# Mutations in a nanobody directed at an epoxide hydrolase domain

The target is a limonene-1,2-epoxide hydrolase domain-containing protein from an Actinomycetes bacterium: MTTIMTPGQLVSDFISAFNNRDLDAALAMVDDECEYDNVPMGKVVGPEGMRASLAPFIGGCDQVEWLVSHQVESGSMHAGVVMNERVDRFHLGDHWLEIAVAGLFVIRNGRIVLWRDYFDKQTFLDQMSA

The starting nanobody, numbered sequentially along its chain, is: QVKLEESGGGLVQAGRSLRLSCAASEHIDSFYMMGWFRQAPGKERESVAVILVGRGATSYADSVKGRFTISRDNAKKTLYLQMNSLKPEDTAVYYCAAYSYPDPLPPSWGQGTQVTVSS

Predicted starting complex, target first:
């Protein structure tokens, strides 16, 4: 007997898929018109656009550790909203990249239709340069 | 718009070598990360090798470590992938991708070059 999925549980599974570097599993949870809005960096729509954007970066990492510290949810799988506070860590080459993120997720009819991440652009860019 | 063009693919016998080139329309320092990716028929595109441009750090898929080397020539605006000891499972379309300053999403992708490794 499976437990009824909640918006918060869906988002937790979504984050877990990235921690396993399983982009197929993650993208199976998003709507065909899902907006991926990386606020300081740009926006794409749909699972193919998301794959083209995420796959090179995630695939270049040998470890991904997205660590949720707080999460709140409202609504249902039909119409829900989730917000979390997390630290996204990426191991690439011989060092860790680390960025604090606040995420907003909108769920409609069992699928994520919006994934919007807020973070400090300069903090990210500083870690990419020598 | 950044343009990336891959070249150097072809049909090659297992155990042999091939070098792929990715010519960029912009100076390599315009990117913070570049890499090579591949897609076999019926499979998802996967990472092969990446480089953090500023730091020079590289990362390789386990399946190609010790056989493939990513490198660049800034004067020629070109990223390379040296592929040694090729195996049939390396058969794929190989793509170059780059994340540009200041708005890296979506990254730029090339159109791909076919590599076919026969036994």
């Amino acid at each position: 007997m499976t437990t009824i999925m909640t918006p918060g549980q869906l988002v937790s599974d979504f984050i877990s898929a990235f921690n396993n570097r399983d982009l197929d599993a993650a993208l199976a949870m998003v709507d065909d018109e899902c907006e991926y809005d990386n606020v300081p960096m740009g926006k794409v729509v749909g699972p193919e656009g998301m794959r083209a954007s995420l796959a090179p970066f995630i695939g270049g990492c040998d470890q991904v550790e997205w660590l949720v510290s707080h999460q709140v949810e409202s609504g249902s799988m039909h119409a829900g909203v989730v917000m979390n506070e997390r630290v996204d860590r990426f191991h690439l080459g011989d060092h860790w990249l680390e960025i604090a993120v606040a995420g907003l997720f909108v769920i409609r009819n069992g699928r994520i239709v919006l994934w919007r991440d807020y973070f400090d652009k300069q903090t990210f860019l500083d870690q990419m340069s020598a | 718009q950044v343009k990336l063009e891959e070249s150097g693919g072809g049909l090659v016998q297992a155990g042999r070598s091939l070098r792929l080139s990715c010519a960029a329309s912009e100076h390599i320092d315009s990117f913070y990360m570049m890499g090579w990716f591949r897609q076999a028929p019926g499979k998802e595109r996967e990472s092969v090798a990446v480089i953090l441009v500023g730091r020079g750090a590289t990362s390789y898929a386990d399946s190609v470590k010790g056989r493939f080397t990513i490198s660049r020539d800034n004067a020629k605006k070109t990223l390379y992938l040296q592929m040694n000891s090729l195996k049939p499972e390396d058969t794929a379309v190989y793509y170059c991708a780059a994340y540009s300053y200041p708005d890296p999403l979506p990254p730029s992708w090339g159109q791909g070059t076919q590599v076919t490794v026969s036994s």

All structures and binding effects described here are computed, not measured.

Design 1. The first mutation is P to R at position 107, in the binder's CDR3, where proline rests against A52 and S53 on a target helix. Engineered into the starting design, it is predicted to loosen binding greatly. The variant has no reliable pose, so its contacts cannot be read. A long, charged side chain may be a poor substitute for a compact ring so close to the helix. The starting design remains the incumbent, the best so far.

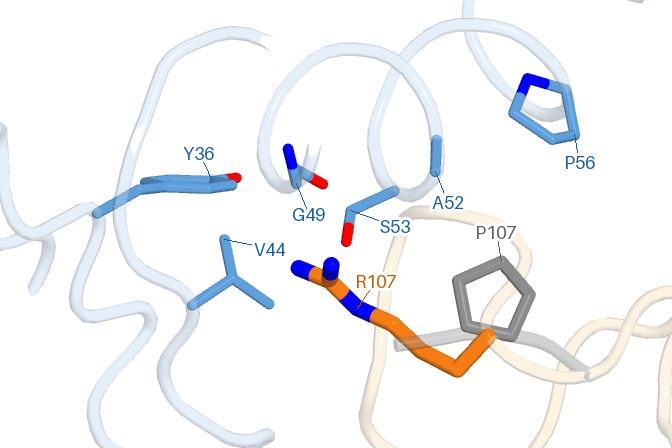
P to R at position 107 near target A52, S53 and P56, with the variant laid onto the earlier pose, the old side chain gray, the new one orange and target residues blue. These views use one predicted model apiece and draw its polar contacts as dashes; the text goes by what most predictions agree on, which may be fewer bonds.

Design 2. In CDR2, A to I at position 57 replaces an alanine that only grazes target H95. Think of this mutation as a predicted upgrade to binding. Isoleucine packs against both L92 and H95 of the target, while binder R55 gives up its packing on H95. The larger nonpolar group probably covers strand surface that a methyl group cannot reach. This design becomes the incumbent.

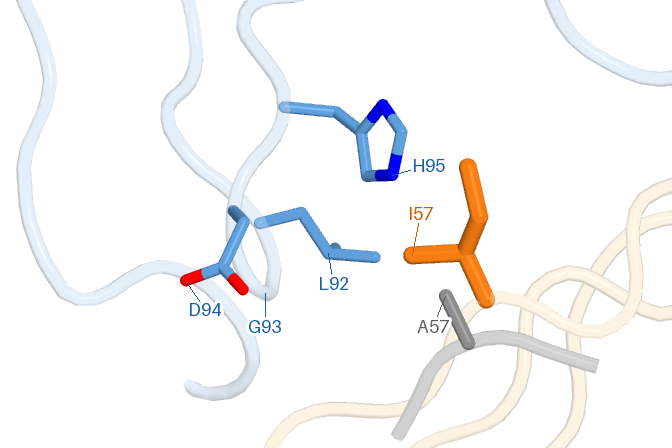
A to I at position 57, with target L92, G93, D94 and H95.

Design 3. Next comes M to F at position 33, in CDR1, where methionine lies against target F57. The resulting nanobody is predicted to bind more tightly than the incumbent. Phenylalanine touches both F57 and L92 of the target. Binder Y32 also picks up target M41, although binder V50 loses L92. A flat, rigid ring plausibly fits this hydrophobic patch better than a flexible chain. The mutation is carried forward.

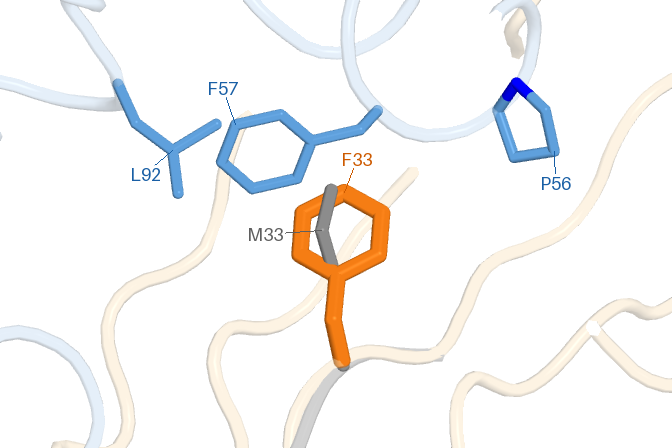
M to F at position 33, with target P56, F57 and L92.

Design 4. The CDR2 mutation G to P at position 54 alters a glycine in faint contact with target M128 and S129. Introduced into the incumbent, it leaves predicted binding about the same. Proline packs on both residues, but any benefit may be offset by its constraint on the backbone. Glycine stays.

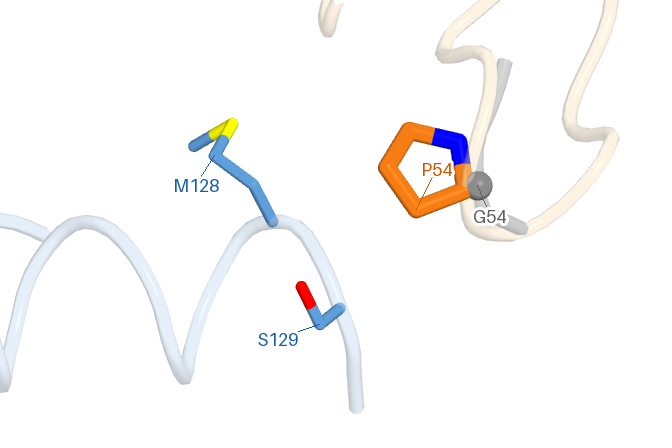
G to P at position 54, with target M128 and S129.

Design 5. In CDR3, Y to K at position 99 removes a tyrosine that hydrogen-bonds to the backbone of target S53 and F57 and packs on P56 and F57. In the model, this counts as a neutral mutation for binding. Lysine finds no lasting partner, and binder Y32 and F33 lose some packing. Meanwhile, binder P102 gains target M41 and F124, and binder S59 bonds to the backbone of target G93, which may compensate. The incumbent stands.

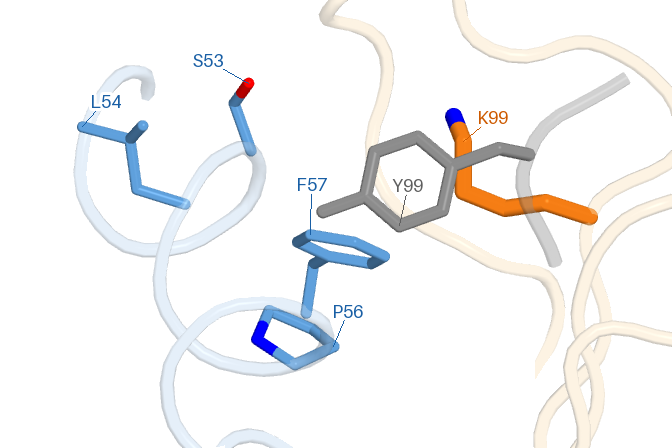
Y to K at position 99, with target S53, L54, P56 and F57.

Design 6. Under evaluation is Y to V at position 32, in CDR1, where tyrosine touches target M41, F124 and M128. The variant is expected to bind about as tightly as the incumbent. Valine retains only M128, suggesting that the ring's wider reach contributes little. Tyrosine is kept.

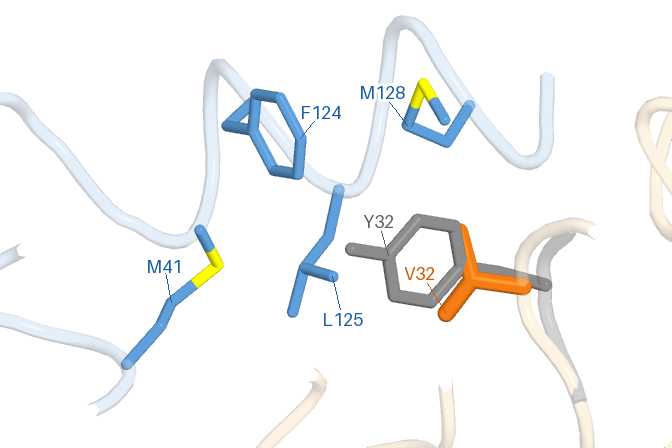
Y to V at position 32, with target M41, F124, L125 and M128.

Design 7. The mutation P to E at position 102 changes a CDR3 residue whose backbone hydrogen-bonds to target K121. Built into the incumbent, it tightens predicted binding. Yet glutamate makes no persistent contact with the target. Elsewhere, binder L105 gains packing on target M41 and binder I57 loses target L92. These contacts do not explain the improvement, though a more flexible loop or a loose attraction to K121 might contribute. This design is the new incumbent.

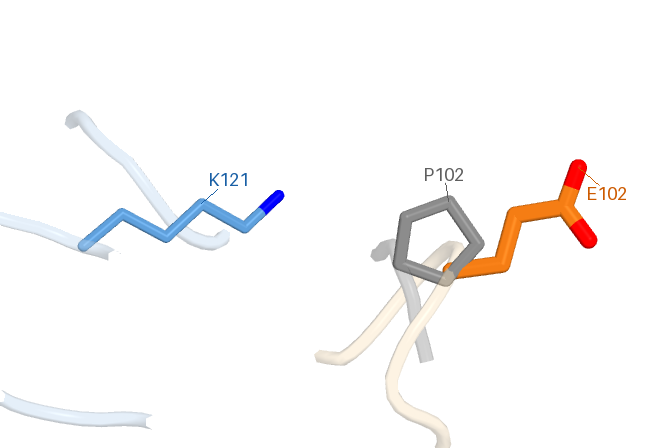
P to E at position 102, with target K121.

Design 8. In CDR2, S to A at position 59 strips the hydroxyl from a serine lying against target L92. The prediction is a neutral change for binding. Alanine keeps that contact, and binder Y101 gains one with target S129. The hydroxyl appears dispensable, but the mutation is not adopted.

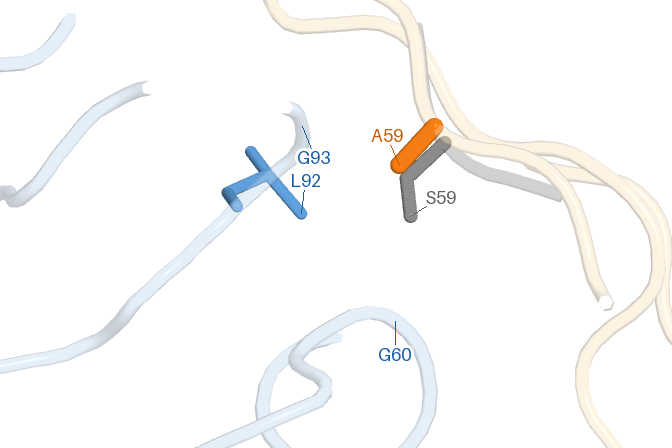
S to A at position 59, with target G60, L92 and G93.

Design 9. The next candidate is P to I at position 107, replacing the CDR3 proline that sits on target A52 and S53. This nanobody is predicted to be a looser binder than the incumbent. Isoleucine packs on target S53 and P56 and makes a backbone hydrogen bond to S53. However, binder F33, A97 and L105 lose packing on target L92, P56 and M41, respectively. Proline may hold the loop in a shape that serves the wider interface, and it stays.

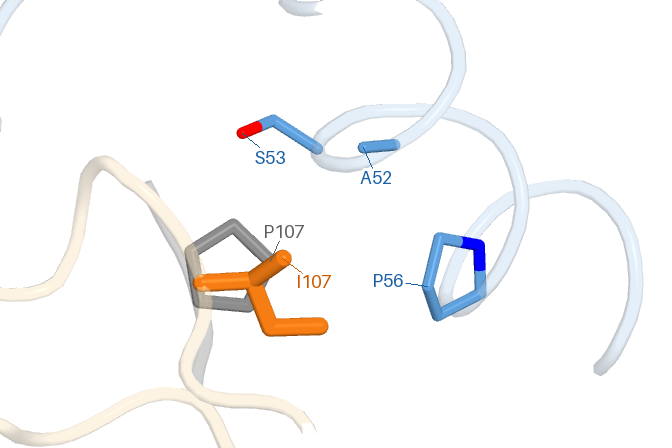
P to I at position 107, with target A52, S53 and P56.

Design 10. In CDR2, R to K at position 55 exchanges an arginine that bonds to the backbone of target Q127 and lies along M128, S129 and A130. Placed in the incumbent, the mutation preserves computed binding. Lysine packs on target Q127 through S129 and bonds to the backbone of S129 instead. The end of the target chain seems to offer interchangeable partners. Arginine remains.

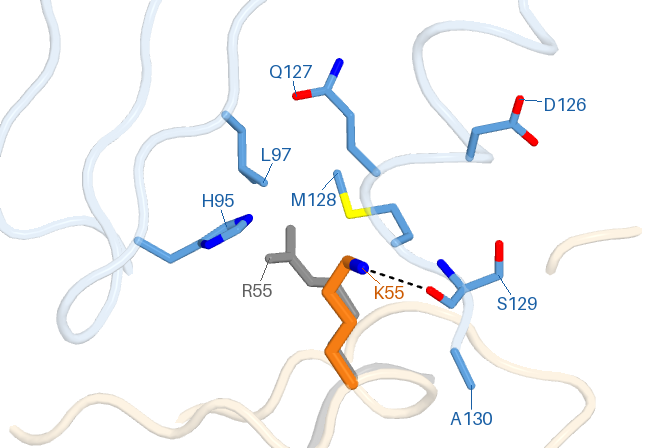
R to K at position 55, with target Q127, M128, S129 and A130.

Design 11. The CDR3 mutation P to K at position 104 replaces a proline touching target M41. Think of it as neutral for predicted binding. Lysine packs on target M41 and G42 and hydrogen-bonds to the backbone of P40, while binder L105 gains target S53. The added contacts may merely repay the cost of ordering a flexible side chain. The incumbent is unchanged.

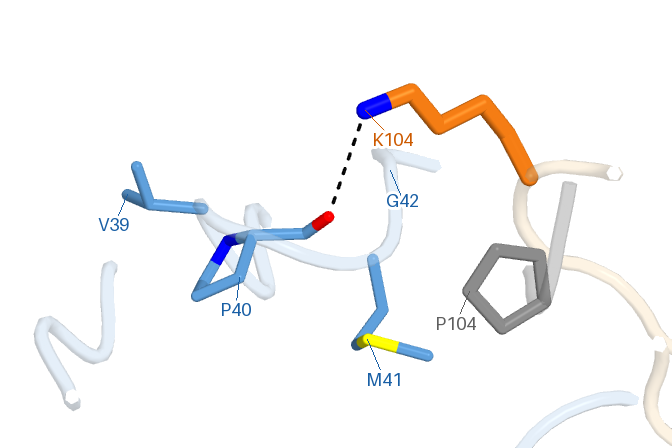
P to K at position 104, with target P40, M41 and G42.

Design 12. Two CDR3 mutations are evaluated together, Y to W at position 101 and L to D at position 105. The tyrosine touches target L125, and the leucine packs on target N38, M41 and G42, with a backbone bond to M41. The pair is predicted to give a looser binder than the incumbent. Tryptophan spreads over target L125, M128 and S129. Aspartate hydrogen-bonds to target N38 and S53 but packs only on G42. Trading nonpolar contact for a partly buried charge could be costly, although neither mutation is isolated. Both are dropped.

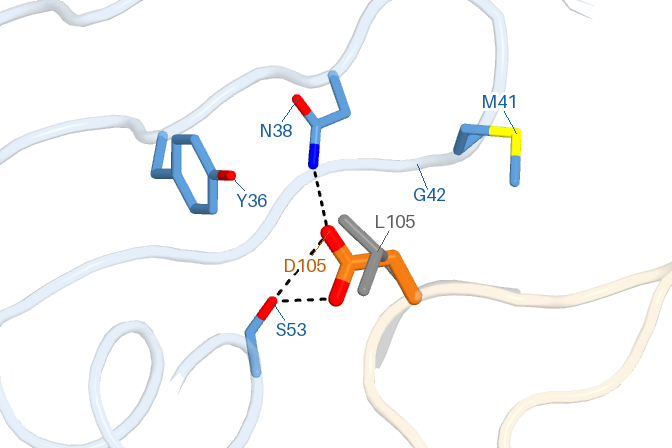
L to D at position 105, with target Y36, N38, M41, G42 and S53.

Design 13. This design combines L to I at position 52, in CDR2, with P to I at position 106, in CDR3. The leucine contacts target L92, L97 and M128, and the proline contacts target V44. Engineered into the incumbent, the pair tightens modelled binding. Binder I52 keeps L97 and M128, while binder I106 spans V44 and S53. Binder G54 gains a backbone bond to target M128, I57 regains target L92, and L105 adds target K43, although binder Y32, F33 and A97 each shed a contact. The branched side chains may seat the loops better, but the credit cannot be divided. Both mutations enter the incumbent.

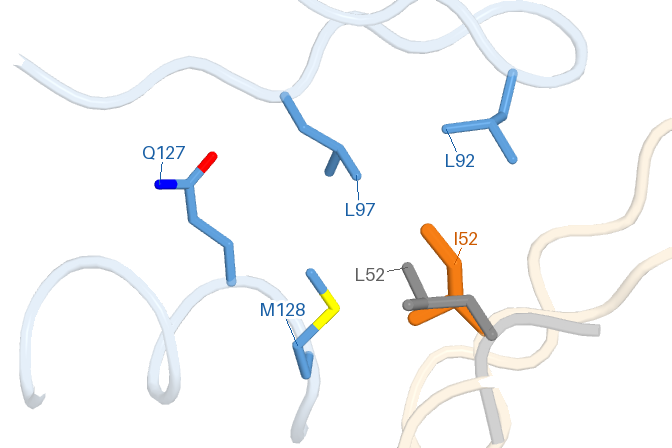
L to I at position 52, with target L92, L97, Q127 and M128.

Design 14. The mutation P to L at position 107 replaces a CDR3 proline that now rests on target P56. The model rates it a large downgrade to binding. Leucine still touches P56, and binder S47 gains target G59. However, binder Y99 loses its hydrogen bond and packing with target F57, and binder F33 loses target L92. Nonpolar character alone seems unable to replace proline's shape. The incumbent holds.

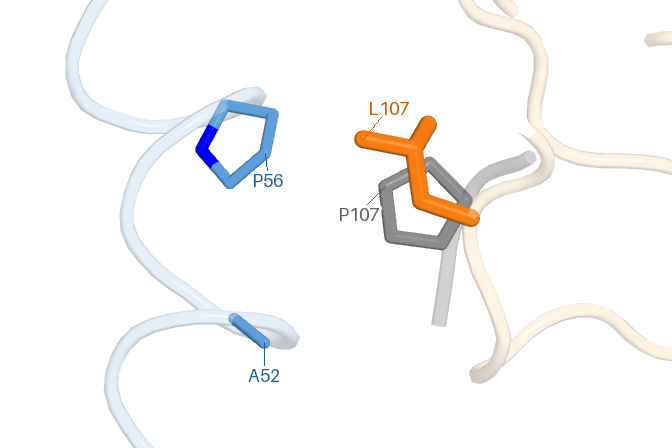
P to L at position 107, with target A52 and P56.

Design 15. Here the mutation is Y to G at position 101, removing the CDR3 ring that lies on target L125. The resulting nanobody is expected to bind more loosely than the incumbent. Glycine has no stable contact, and the only gain is binder I106 touching target A52. Uncovering L125 and slackening the loop are both plausible costs. Tyrosine stays.

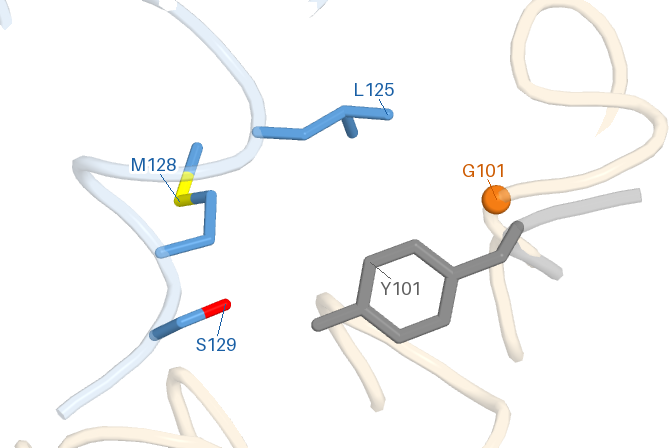
Y to G at position 101, with target L125, M128 and S129.

Design 16. R to Y at position 55, in CDR2, is paired with L to Y at position 105, in CDR3. The arginine bonds to the backbone of target Q127 and packs on M128 and S129. The leucine covers target N38 and G42 through V44, and its backbone bonds to target S53. Added to the incumbent, the pair sharply loosens predicted binding. Binder Y55 lies along target Q127 through A130 and bonds to the S129 backbone. Binder Y105 keeps leucine's contacts, adds packing on target Y36 and S53, and bonds to the Y36 backbone. Binder I57 loses target L92. The richer contacts do not account for the decline. One or both rings may be too bulky, and neither is kept.

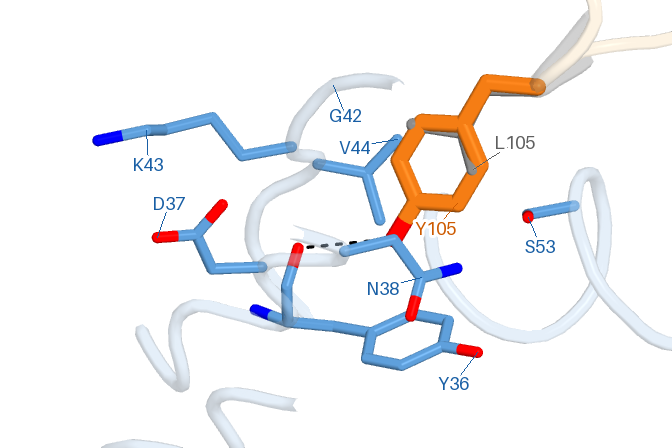
L to Y at position 105, with target Y36, N38, G42, K43, V44 and S53.

Design 17. In CDR3, P to S at position 107 puts a small polar residue in place of the proline on target P56. Think of this as a predicted downgrade to binding. Serine bonds to the backbone of target A52 but does not pack on P56. Binder F33 trades target L92 for P56, and binder Y101 bonds to the backbone of target M128. Since small and large replacements both fare worse, proline's ring and backbone restraint probably matter more than size alone. Proline is retained.

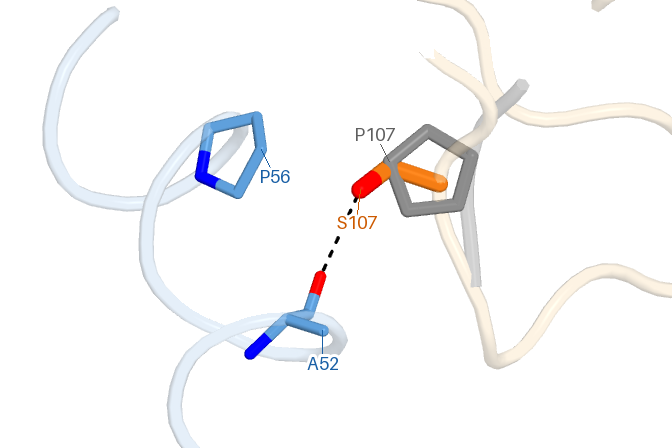
P to S at position 107, with target A52 and P56.

Design 18. The mutations are R to S at position 55 and S to T at position 59, both in CDR2. The arginine contacts target Q127 through S129, while the original serine packs on target L92 and bonds to the G93 backbone. The variant is predicted to bind about as tightly as the incumbent. Binder S55 makes a backbone bond to target M128 and touches A130. Binder T59 keeps the G93 bond but leaves L92, which binder I52 picks up. Both positions appear tolerant, although opposing effects could cancel. Neither mutation is adopted.

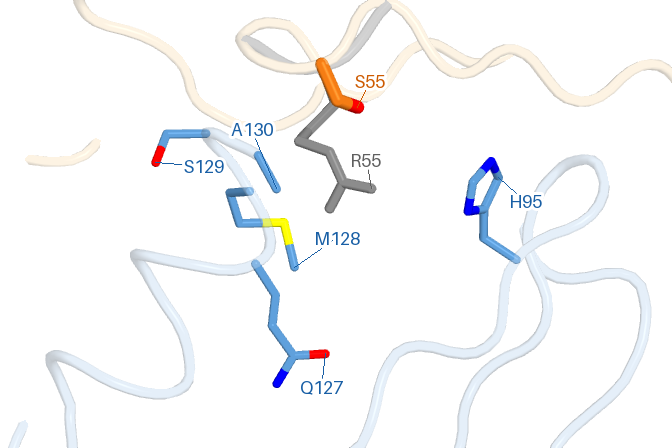
R to S at position 55, with target H95, Q127, M128, S129 and A130.

The best overall is design 13, which has a confidently modelled interface and is predicted to bind far better than the starting nanobody. It carries M to F at position 33, L to I at 52, A to I at 57, P to E at 102 and P to I at 106: QVKLEESGGGLVQAGRSLRLSCAASEHIDSFYFMGWFRQAPGKERESVAVIIVGRGITSYADSVKGRFTISRDNAKKTLYLQMNSLKPEDTAVYYCAAYSYEDPLIPSWGQGTQVTVSS

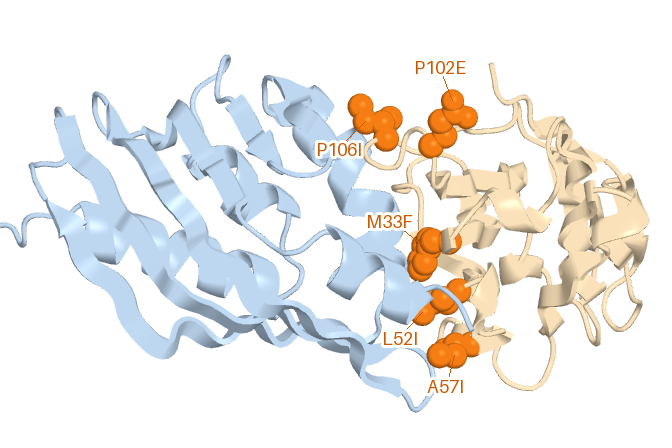
The final complex, with the target pale blue, the binder pale orange and the side chains that differ from the start shown as orange spheres.

Against this target, the predictions favor well-fitted nonpolar side chains over added hydrogen bonds. The patch formed by target F57, L92 and H95 suits phenylalanine at binder position 33 and isoleucine at 57. Isoleucines at binder 52 and 106, favored as a pair, meet target L97 and M128 on one side and V44 and S53 on the other. Binder 101 does better with tyrosine on target L125 than with glycine, and 102 does better with glutamate than proline, for reasons the contacts leave open.

The clearest preference is for proline at binder 107, against the target helix bearing P56, where arginine, isoleucine, leucine and serine all weaken predicted binding. Leucine is the safer choice at binder 105, since aspartate and tyrosine both appear in poorer designs, though only alongside other mutations. Binder positions 32, 54, 55, 59, 99 and 104 each accept some substitution without predicted gain. The predictions argue against disturbing proline 107, removing the side chain at 101, or assuming that more contacts mean tighter binding.